# Tuning a nanobody against a cysteine-rich CPCC domain-containing protein

The target is a cysteine-rich CPCC domain-containing protein from Bacillaceae.

Target sequence, possibly a single domain: MLKDVCDCEFTNSFKLEADFVADPIWCNICGWNLDIDDFPLTDNLKDELYQWTKQYKKIPINEHNEIGQNLTGKVQEELGTEYRIILIPDK

Starting nanobody, numbered sequentially rather than by an antibody scheme: QLQLVESGGGLVQAGGSLRLSCTASGSFYMMGWFRQGPGKEREFVASIRWNRDSQYYVDSVKGRFTISRDNAKNTLYLQMNSLKSEDTAVYYCAARTDRRTRGQTHWGKGTRVTVSS

Structure prediction before any mutation:
Amino acid sequence: MLKDVCDCEFTNSFKLEADFVADPIWCNICGWNLDIDDFPLTDNLKDELYQWTKQYKKIPINEHNEIGQNLTGKVQEELGTEYRIILIPDK
Amino acid sequence: QLQLVESGGGLVQAGGSLRLSCTASGSFYMMGWFRQGPGKEREFVASIRWNRDSQYYVDSVKGRFTISRDNAKNTLYLQMNSLKSEDTAVYYCAARTDRRTRGQTHWGKGTRVTVSS
């Protein structure tokens, strides 16, 4: 169902990871940054993900990781069980 | 404007080695190598994330291929060892110049690698 989100062959494995100014979703196979707008997520969840990215290195690490874990669960729920979404926490 | 120029392809016997280079004319965030074999779709080979020491490889090349970079020369390398006939392909350098939302992926014109038995 998700096609053309990555230049890899078909992938169903993604990771959430914050970095400066980058969208927070990455391919778990090739490591490339992906466009959140290519994913069938609600606008509200996309807004939360963008805010989480903007908070990177601006709030305590533990708080940021906890928010990230919650958002990873929401992304997993919206995409369904055929996809695997994991959090890469900040250290 | 980002331009990517690949070099280093050629004809090599199985078991041999080649080193591919890709020189970029601009700034980039992420670079990698893809390849397209005869009658096949383009496939991922290796990539490197410029702001971290993160390297990715397709399983079929792990332990044989090494991706690296030289920031001073703005150049990406792919060291290919223990080459096999199934590595025969046109190898494309790919780069993304923007960390924001989705930058357009830029592709080189490719360099041909032929592995003979």
């Amino acid at each position: 169902m998700l096609k053309d989100v990555c230049d890899c062959e078909f992938t169903n494995s993604f990771k959430l990871e914050a970095d400066f100014v980058a969208d927070p979703i990455w391919c778990n196979i090739c490591g490339w940054n992906l466009d959140i707008d290519d994913f069938p997520l609600t606008d509200n969840l996309k807004d939360e993900l963008y805010q989480w990215t903007k908070q990177y290195k601006k709030i305590p690490i533990n708080e940021h990781n906890e928010i990230g874990q919650n958002l990873t669960g929401k992304v997993q729920e919206e995409l369904g069980t055929e996809y695997r979404i994991i959090l890469i926490p900040d250290k | 404007q980002l331009q990517l120029v690949e070099s280093g392809g050629g004809l090599v016997q199985a078991g041999g080695s080649l080193r591919l280079s890709c020189t970029a004319s601009g700034s980039f965030y992420m670079m990698g190598w893809f390849r397209q074999g005869p009658g096949k779709e383009r496939e991922f080979v290796a990539s490197i994330r410029w702001n971290r020491d993160s390297q990715y490889y397709v399983d079929s090349v792990k332990g044989r291929f090494t991706i690296s970079r030289d920031n001073a020369k703005n150049t990406l390398y792919l060291q290919m060892n223990s080459l096999k006939s199934e590595d025969t392909a046109v190898y494309y350098c790919a780069a993304r110049t923007d960390r924001r939302t989705r930058g357009q992926t830029h592709w080189g014109k490719g360099t041909r690698v032929t592995v003979s038995s």

Every structure and binding outcome here is a computed prediction, not a measurement.

## 1. Y29I

The first substitution replaces binder Y29 with isoleucine. The starting nanobody cannot be placed reliably on the target, so the tyrosine's contacts are unknown.

Compared with the start, the Y29I mutant is predicted to bind better, and it becomes the running best. I29 rests against target A22 and N33, where a compact aliphatic side chain may fit more easily than an aromatic ring.

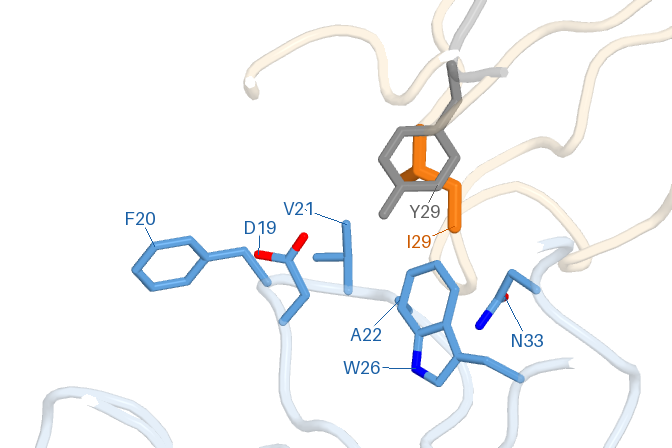
Y29I near target A22, W26 and N33, with the old side chain in gray, the new one in orange and target residues in blue. In every panel, a dashed line is a polar contact in that particular model; the text goes by what most predictions agree on, which may be fewer bonds.

## 2. T105L

Binder T105, here changed to leucine, lies against target W32 and hydrogen-bonds to it.

If T105L goes ahead, the running best is expected to remain the better binder, so threonine stays. Leucine still touches W32 but loses the hydrogen bond, and binder W107 parts from target D7. Extra hydrophobic bulk apparently cannot replace the polar interaction.

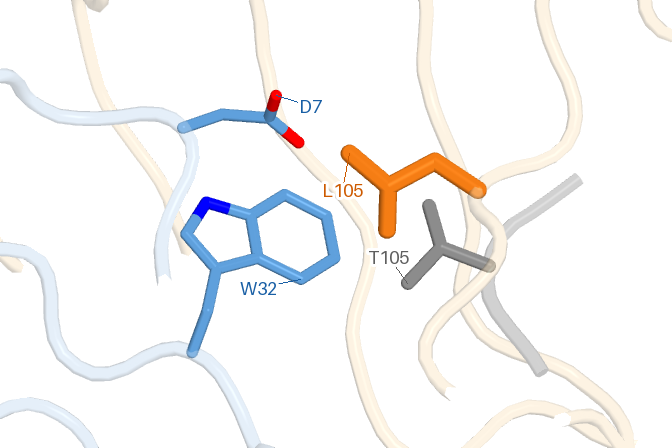
T105L beside target D7 and W32.

## 3. S47K

Lysine replaces binder S47, which hydrogen-bonds to the backbone of target C30 and touches target W32.

As long as S47K is included, the binder is predicted to fall far short of the running best, and serine is kept. The mutant has no dependable binding geometry to inspect. A plausible cause is that a long, charged side chain cannot fit where serine approaches the target backbone.

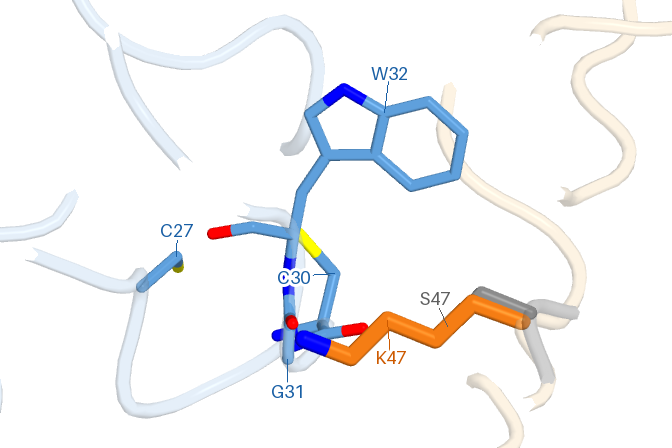
S47K laid onto the earlier design's pose, with target C27, C30, G31 and W32.

## 4. M30N

Binder M30 makes packing contacts with target W26, G31, W32 and N33. This mutant carries asparagine instead.

Set against the running best, M30N has far better predicted binding and is carried forward with Y29I. N30 keeps the W32 contact and hydrogen-bonds to the backbone of G31 and N33. Binder I29 now reaches target W26, while binder R96 gains contact with target L34 but loses a salt bridge to target D23 and a hydrogen bond to N33. The likely benefit is that a short amide pairs with backbone groups that methionine could only cover.

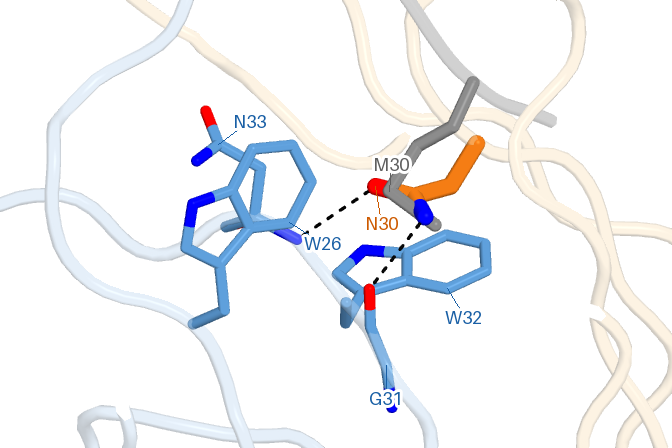
M30N among target W26, G31, W32 and N33.

## 5. R99Y

Tyrosine replaces binder R99, which lies against target D23 and Y50, forming a salt bridge with the former and a hydrogen bond with the latter. Its backbone also hydrogen-bonds to that of target V21.

If R99Y is made, the mutant is expected to roughly match the running best, which stays unchanged. Y99 gives up D23 and Y50, keeps the backbone bond and settles against target V21 and A22. Binder R96 adds a hydrogen bond to the backbone of target L34. These gains may offset the lost polar contacts.

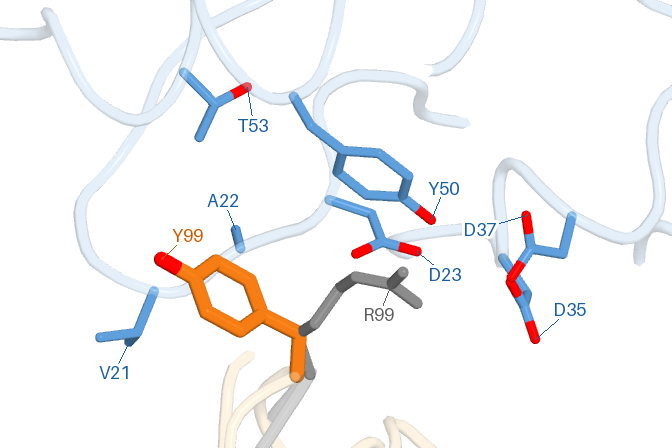
R99Y with target V21, A22, D23 and Y50.

## 6. T105K

This mutant puts lysine in place of binder T105, the threonine that touches and hydrogen-bonds to target W32.

With T105K included, predicted binding tracks the running best closely, and the substitution is not adopted. Lysine loses the hydrogen bond but lies along W32 and target D7, forming a salt bridge with D7. Binder R96 gains polar contacts with target D23, N33 and the L34 backbone. Unlike leucine, lysine seems to repay the lost bond with other polar interactions.

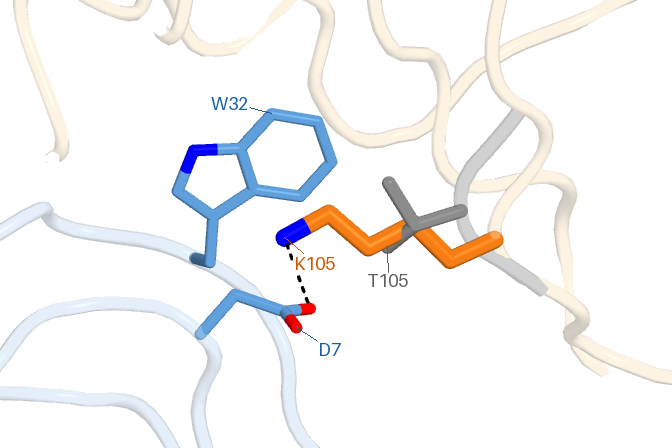
T105K beside target D7 and W32.

## 7. R96F

Binder R96 runs along target W32, N33 and L34 and hydrogen-bonds to the N33 backbone. Here it becomes phenylalanine.

Weighed against the running best, R96F is predicted to bind worse and is set aside. The ring touches W32 and N33 but loses L34 and the backbone bond. Binder R99 trades its salt bridge with target D23 for hydrogen bonds to N33, binder I29 exchanges N33 for target V21, and binder D98 leaves V21. The arginine probably helps organize its neighbors as well as making its own contacts.

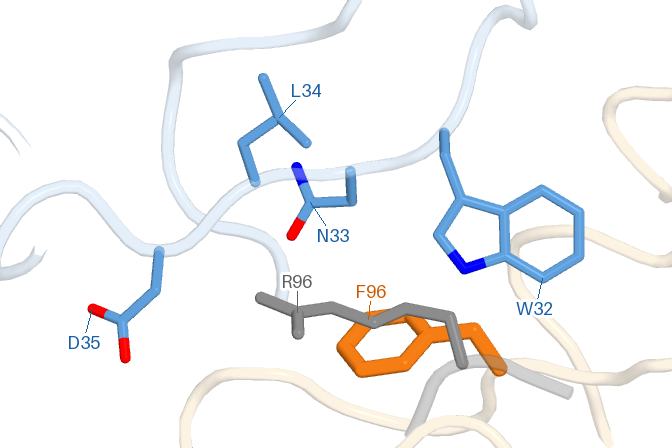
R96F alongside target W32, N33, L34 and D35.

## 8. T105M

Methionine now takes the place of binder T105, with its packing and hydrogen bond to target W32.

If T105M goes ahead, the running best is predicted to bind better than the mutant, so threonine remains. Like leucine, methionine keeps only the packing. Since the similarly long lysine is tolerated, the trouble is probably an uncompensated hydrogen bond rather than size.

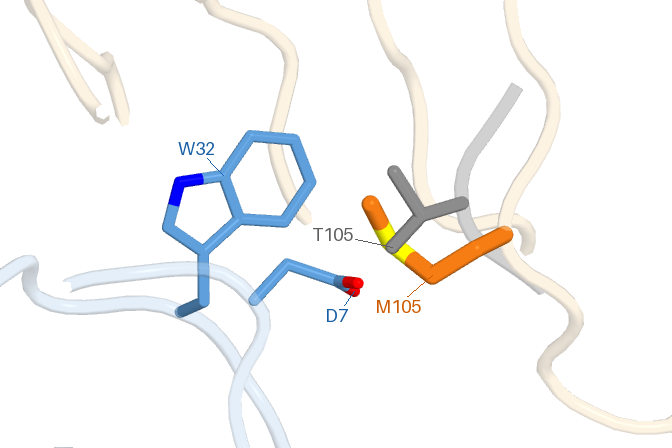
T105M beside target D7 and W32.

## 9. M31L

Binder M31, which only grazes target W32, is changed to leucine.

As long as M31L is present, the binder is expected to stay about level with the running best, and methionine is retained. Leucine is just as marginal a neighbor of W32, and binder R99 loses its packing against target D23. Exchanging similar hydrophobic residues presumably matters little where so little target surface is involved.

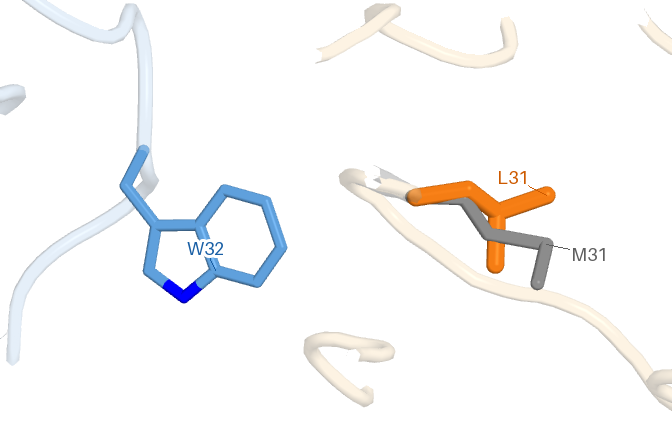
M31L near target W32.

## 10. Y56I

Isoleucine replaces binder Y56, which hydrogen-bonds to target K15 and covers target C30 and G31.

Compared with the running best, Y56I has about the same computed binding and is not carried forward. Of those contacts, isoleucine keeps only C30. The K15 bond may be worth little, as is common when water can satisfy both partners.

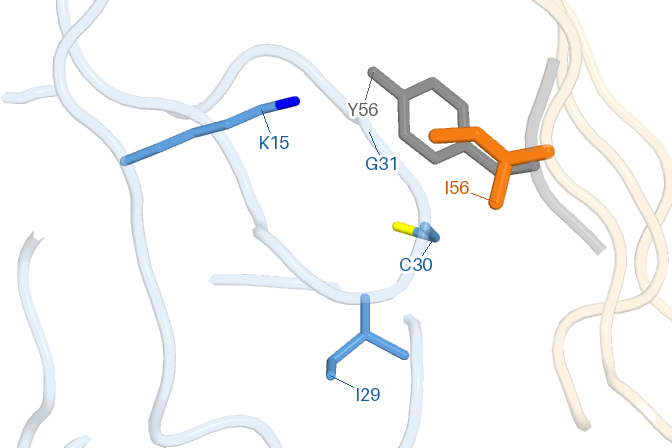
Binder Y56I with target K15, I29, C30 and G31.

## 11. N30Y

Binder N30 hydrogen-bonds to the backbone of target G31 and N33 and touches target W32. This mutant substitutes tyrosine.

If N30Y is introduced, the running best is expected to be by far the better binder, so asparagine stays. The mutant cannot be positioned on the target with confidence. A bulky ring probably crowds the site and cannot reproduce the amide's hydrogen bonds.

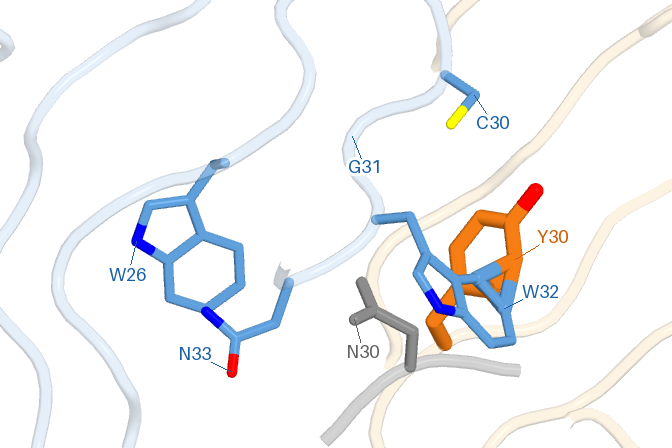
N30Y among target W26, C30, G31, W32 and N33.

## 12. R96S

Serine replaces binder R96, which contacts target W32, N33 and L34 and bonds to the N33 backbone.

With R96S included, the binder is predicted to underperform the running best, and arginine is kept. Serine reaches only W32. Binder R102 gains a salt bridge to target D35 and binder T105 a hydrogen bond to target D7, but T105 loses its packing against W32 and binder R100 leaves target V21. As both phenylalanine and serine fall short, arginine's combination of reach and hydrogen bonding seems to matter.

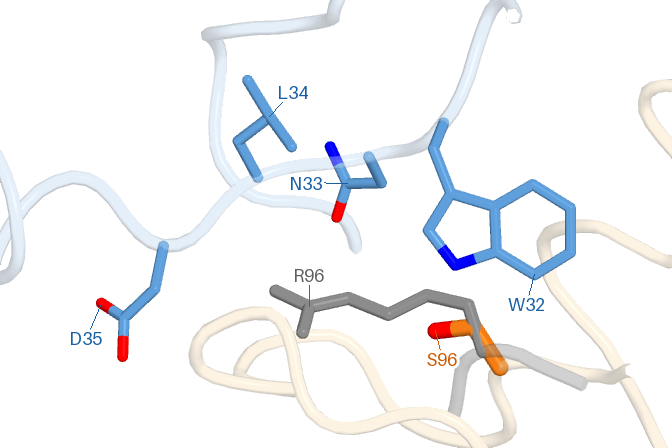
R96S alongside target W32, N33, L34 and D35.

## 13. N30D

Aspartate replaces binder N30, whose amide bonds to the target backbone at G31 and N33 while resting against target W32.

Judged against the running best, N30D has far worse predicted binding and is dropped. D30 still touches W32, but the backbone bonds vanish. Binder I29 also loses target A22 and N33, and binder R96 its packing against N33. Aspartate has nearly the shape of asparagine, which points to chemistry: its carboxylate cannot donate a hydrogen bond and is costly to bury.

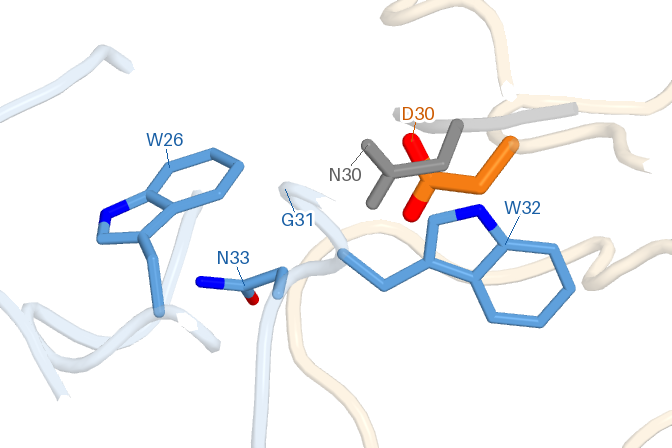
N30D among target W26, G31, W32 and N33.

## 14. G103T

Binder G103 has no consistent contact with the target. This mutant gives it a threonine side chain.

If G103T goes ahead, the running best is predicted to be outperformed, so the substitution joins Y29I and M30N. T103 nestles against target N33, L34 and D35. Target D7 gains a salt bridge from binder R96, plus a hydrogen bond and packing from binder T105. In exchange, binder I29 leaves N33, R96 leaves L34, and binder R52 loses a hydrogen bond to target Y56. Threonine probably fills unused space and may also stiffen the loop.

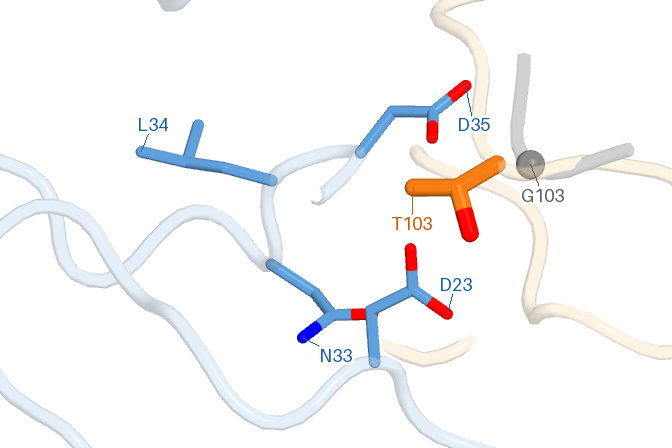
G103T with target D23, N33, L34 and D35.

## 15. A94M

Binder A94, whose methyl group sits against target W32, becomes methionine.

As long as A94M is included, the binder is expected to trail the running best by a wide margin, so alanine stays. No trustworthy arrangement of the complex emerges. With alanine already touching the tryptophan, a longer side chain likely takes up room that W32 needs.

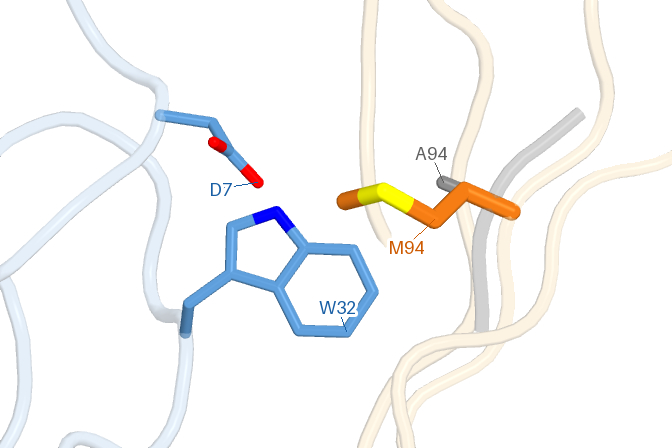
A94M near target D7 and W32.

## 16. R52F

Phenylalanine replaces binder R52, which forms salt bridges with target E17 and D19.

Set against the running best, R52F is roughly equivalent in predicted binding and is not adopted. The ring merely brushes D19, while binder T103 gains a hydrogen bond to target D23. The salt bridges may be dispensable because binder R49 engages the same acidic residues in the running best.

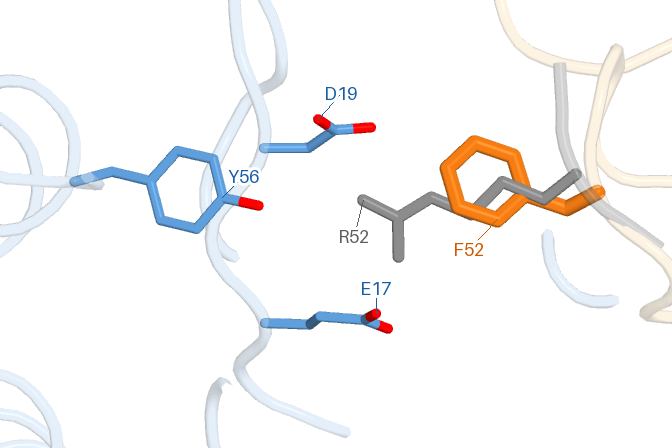
R52F with target E17, D19 and Y56.

## 17. N30L

Leucine takes the place of binder N30, which touches target W32 and bonds to the flanking G31 and N33 backbone.

If N30L is made, the running best is predicted to remain much the stronger binder, and it stands. The mutant's placement is too uncertain to assign contacts. Leucine branches much like asparagine but has no polar groups, again suggesting that the hydrogen bonds are what matter.

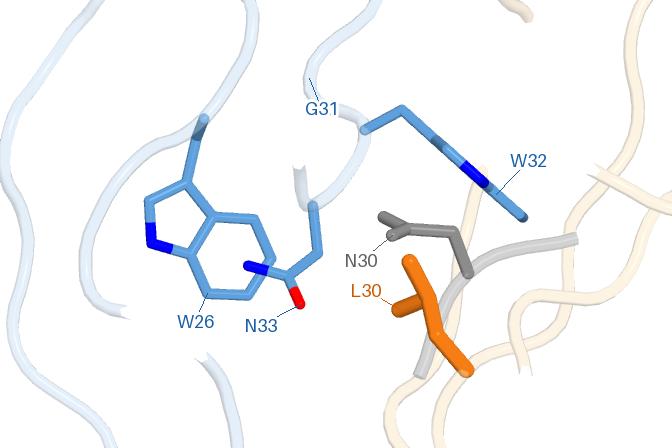
N30L among target W26, G31, W32 and N33.

## 18. N30P

This mutant puts proline at binder N30, the residue that engages target G31, W32 and N33.

With N30P included, the binder is expected to perform far below the running best, so asparagine is kept. The model offers no reliable bound position. Proline lacks the side-chain amide, and its ring may also distort the binder's loop.

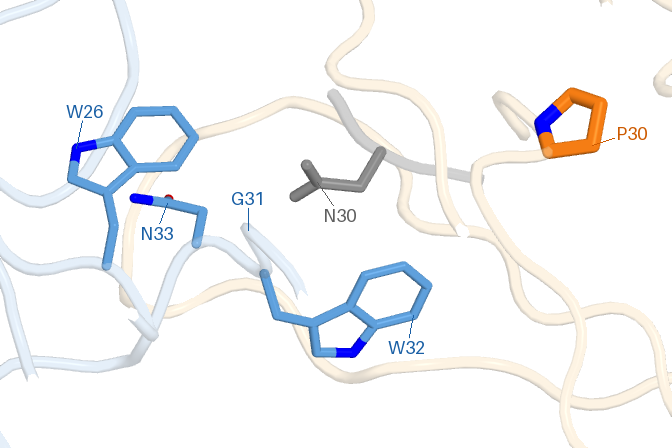
N30P laid onto the earlier design's pose, with target W26, G31, W32 and N33.

## The resulting design

The best design overall carries Y29I, M30N and G103T. It is predicted to bind far better than the start, and its interface is modeled with confidence.

Final sequence: QLQLVESGGGLVQAGGSLRLSCTASGSFINMGWFRQGPGKEREFVASIRWNRDSQYYVDSVKGRFTISRDNAKNTLYLQMNSLKSEDTAVYYCAARTDRRTRTQTHWGKGTRVTVSS

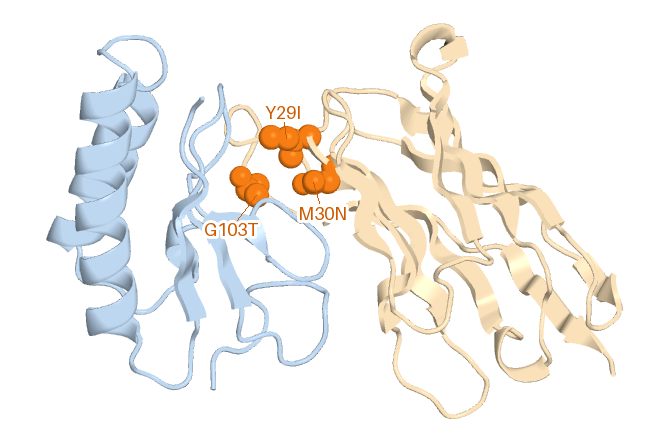
The whole final complex, with the target in pale blue, the binder in pale orange and the side chains changed by Y29I, M30N and G103T as orange spheres.

## What this target wants from a binder

The predictions favor a binder that surrounds target W32 and hydrogen-bonds to the nearby backbone. Binder position 30 wants asparagine, which far outperforms every hydrophobic, aromatic or acidic alternative tried. Binder S47 and A94 appear to need small side chains, although each was tested with only one larger replacement. Binder position 96 favors arginine, and position 105 a residue capable of a polar contact, such as threonine or lysine.

Around this center, the models favor compact branched residues: binder I29 against target A22 and W26, and binder T103 against target N33, L34 and D35. Binder positions 31, 52, 56 and 99 each tolerate the substitution tried, so a salt bridge or hydrogen bond in a model is not necessarily essential. The predictions argue most strongly against adding bulk at binder positions 47 and 94 and against giving up the amide at position 30.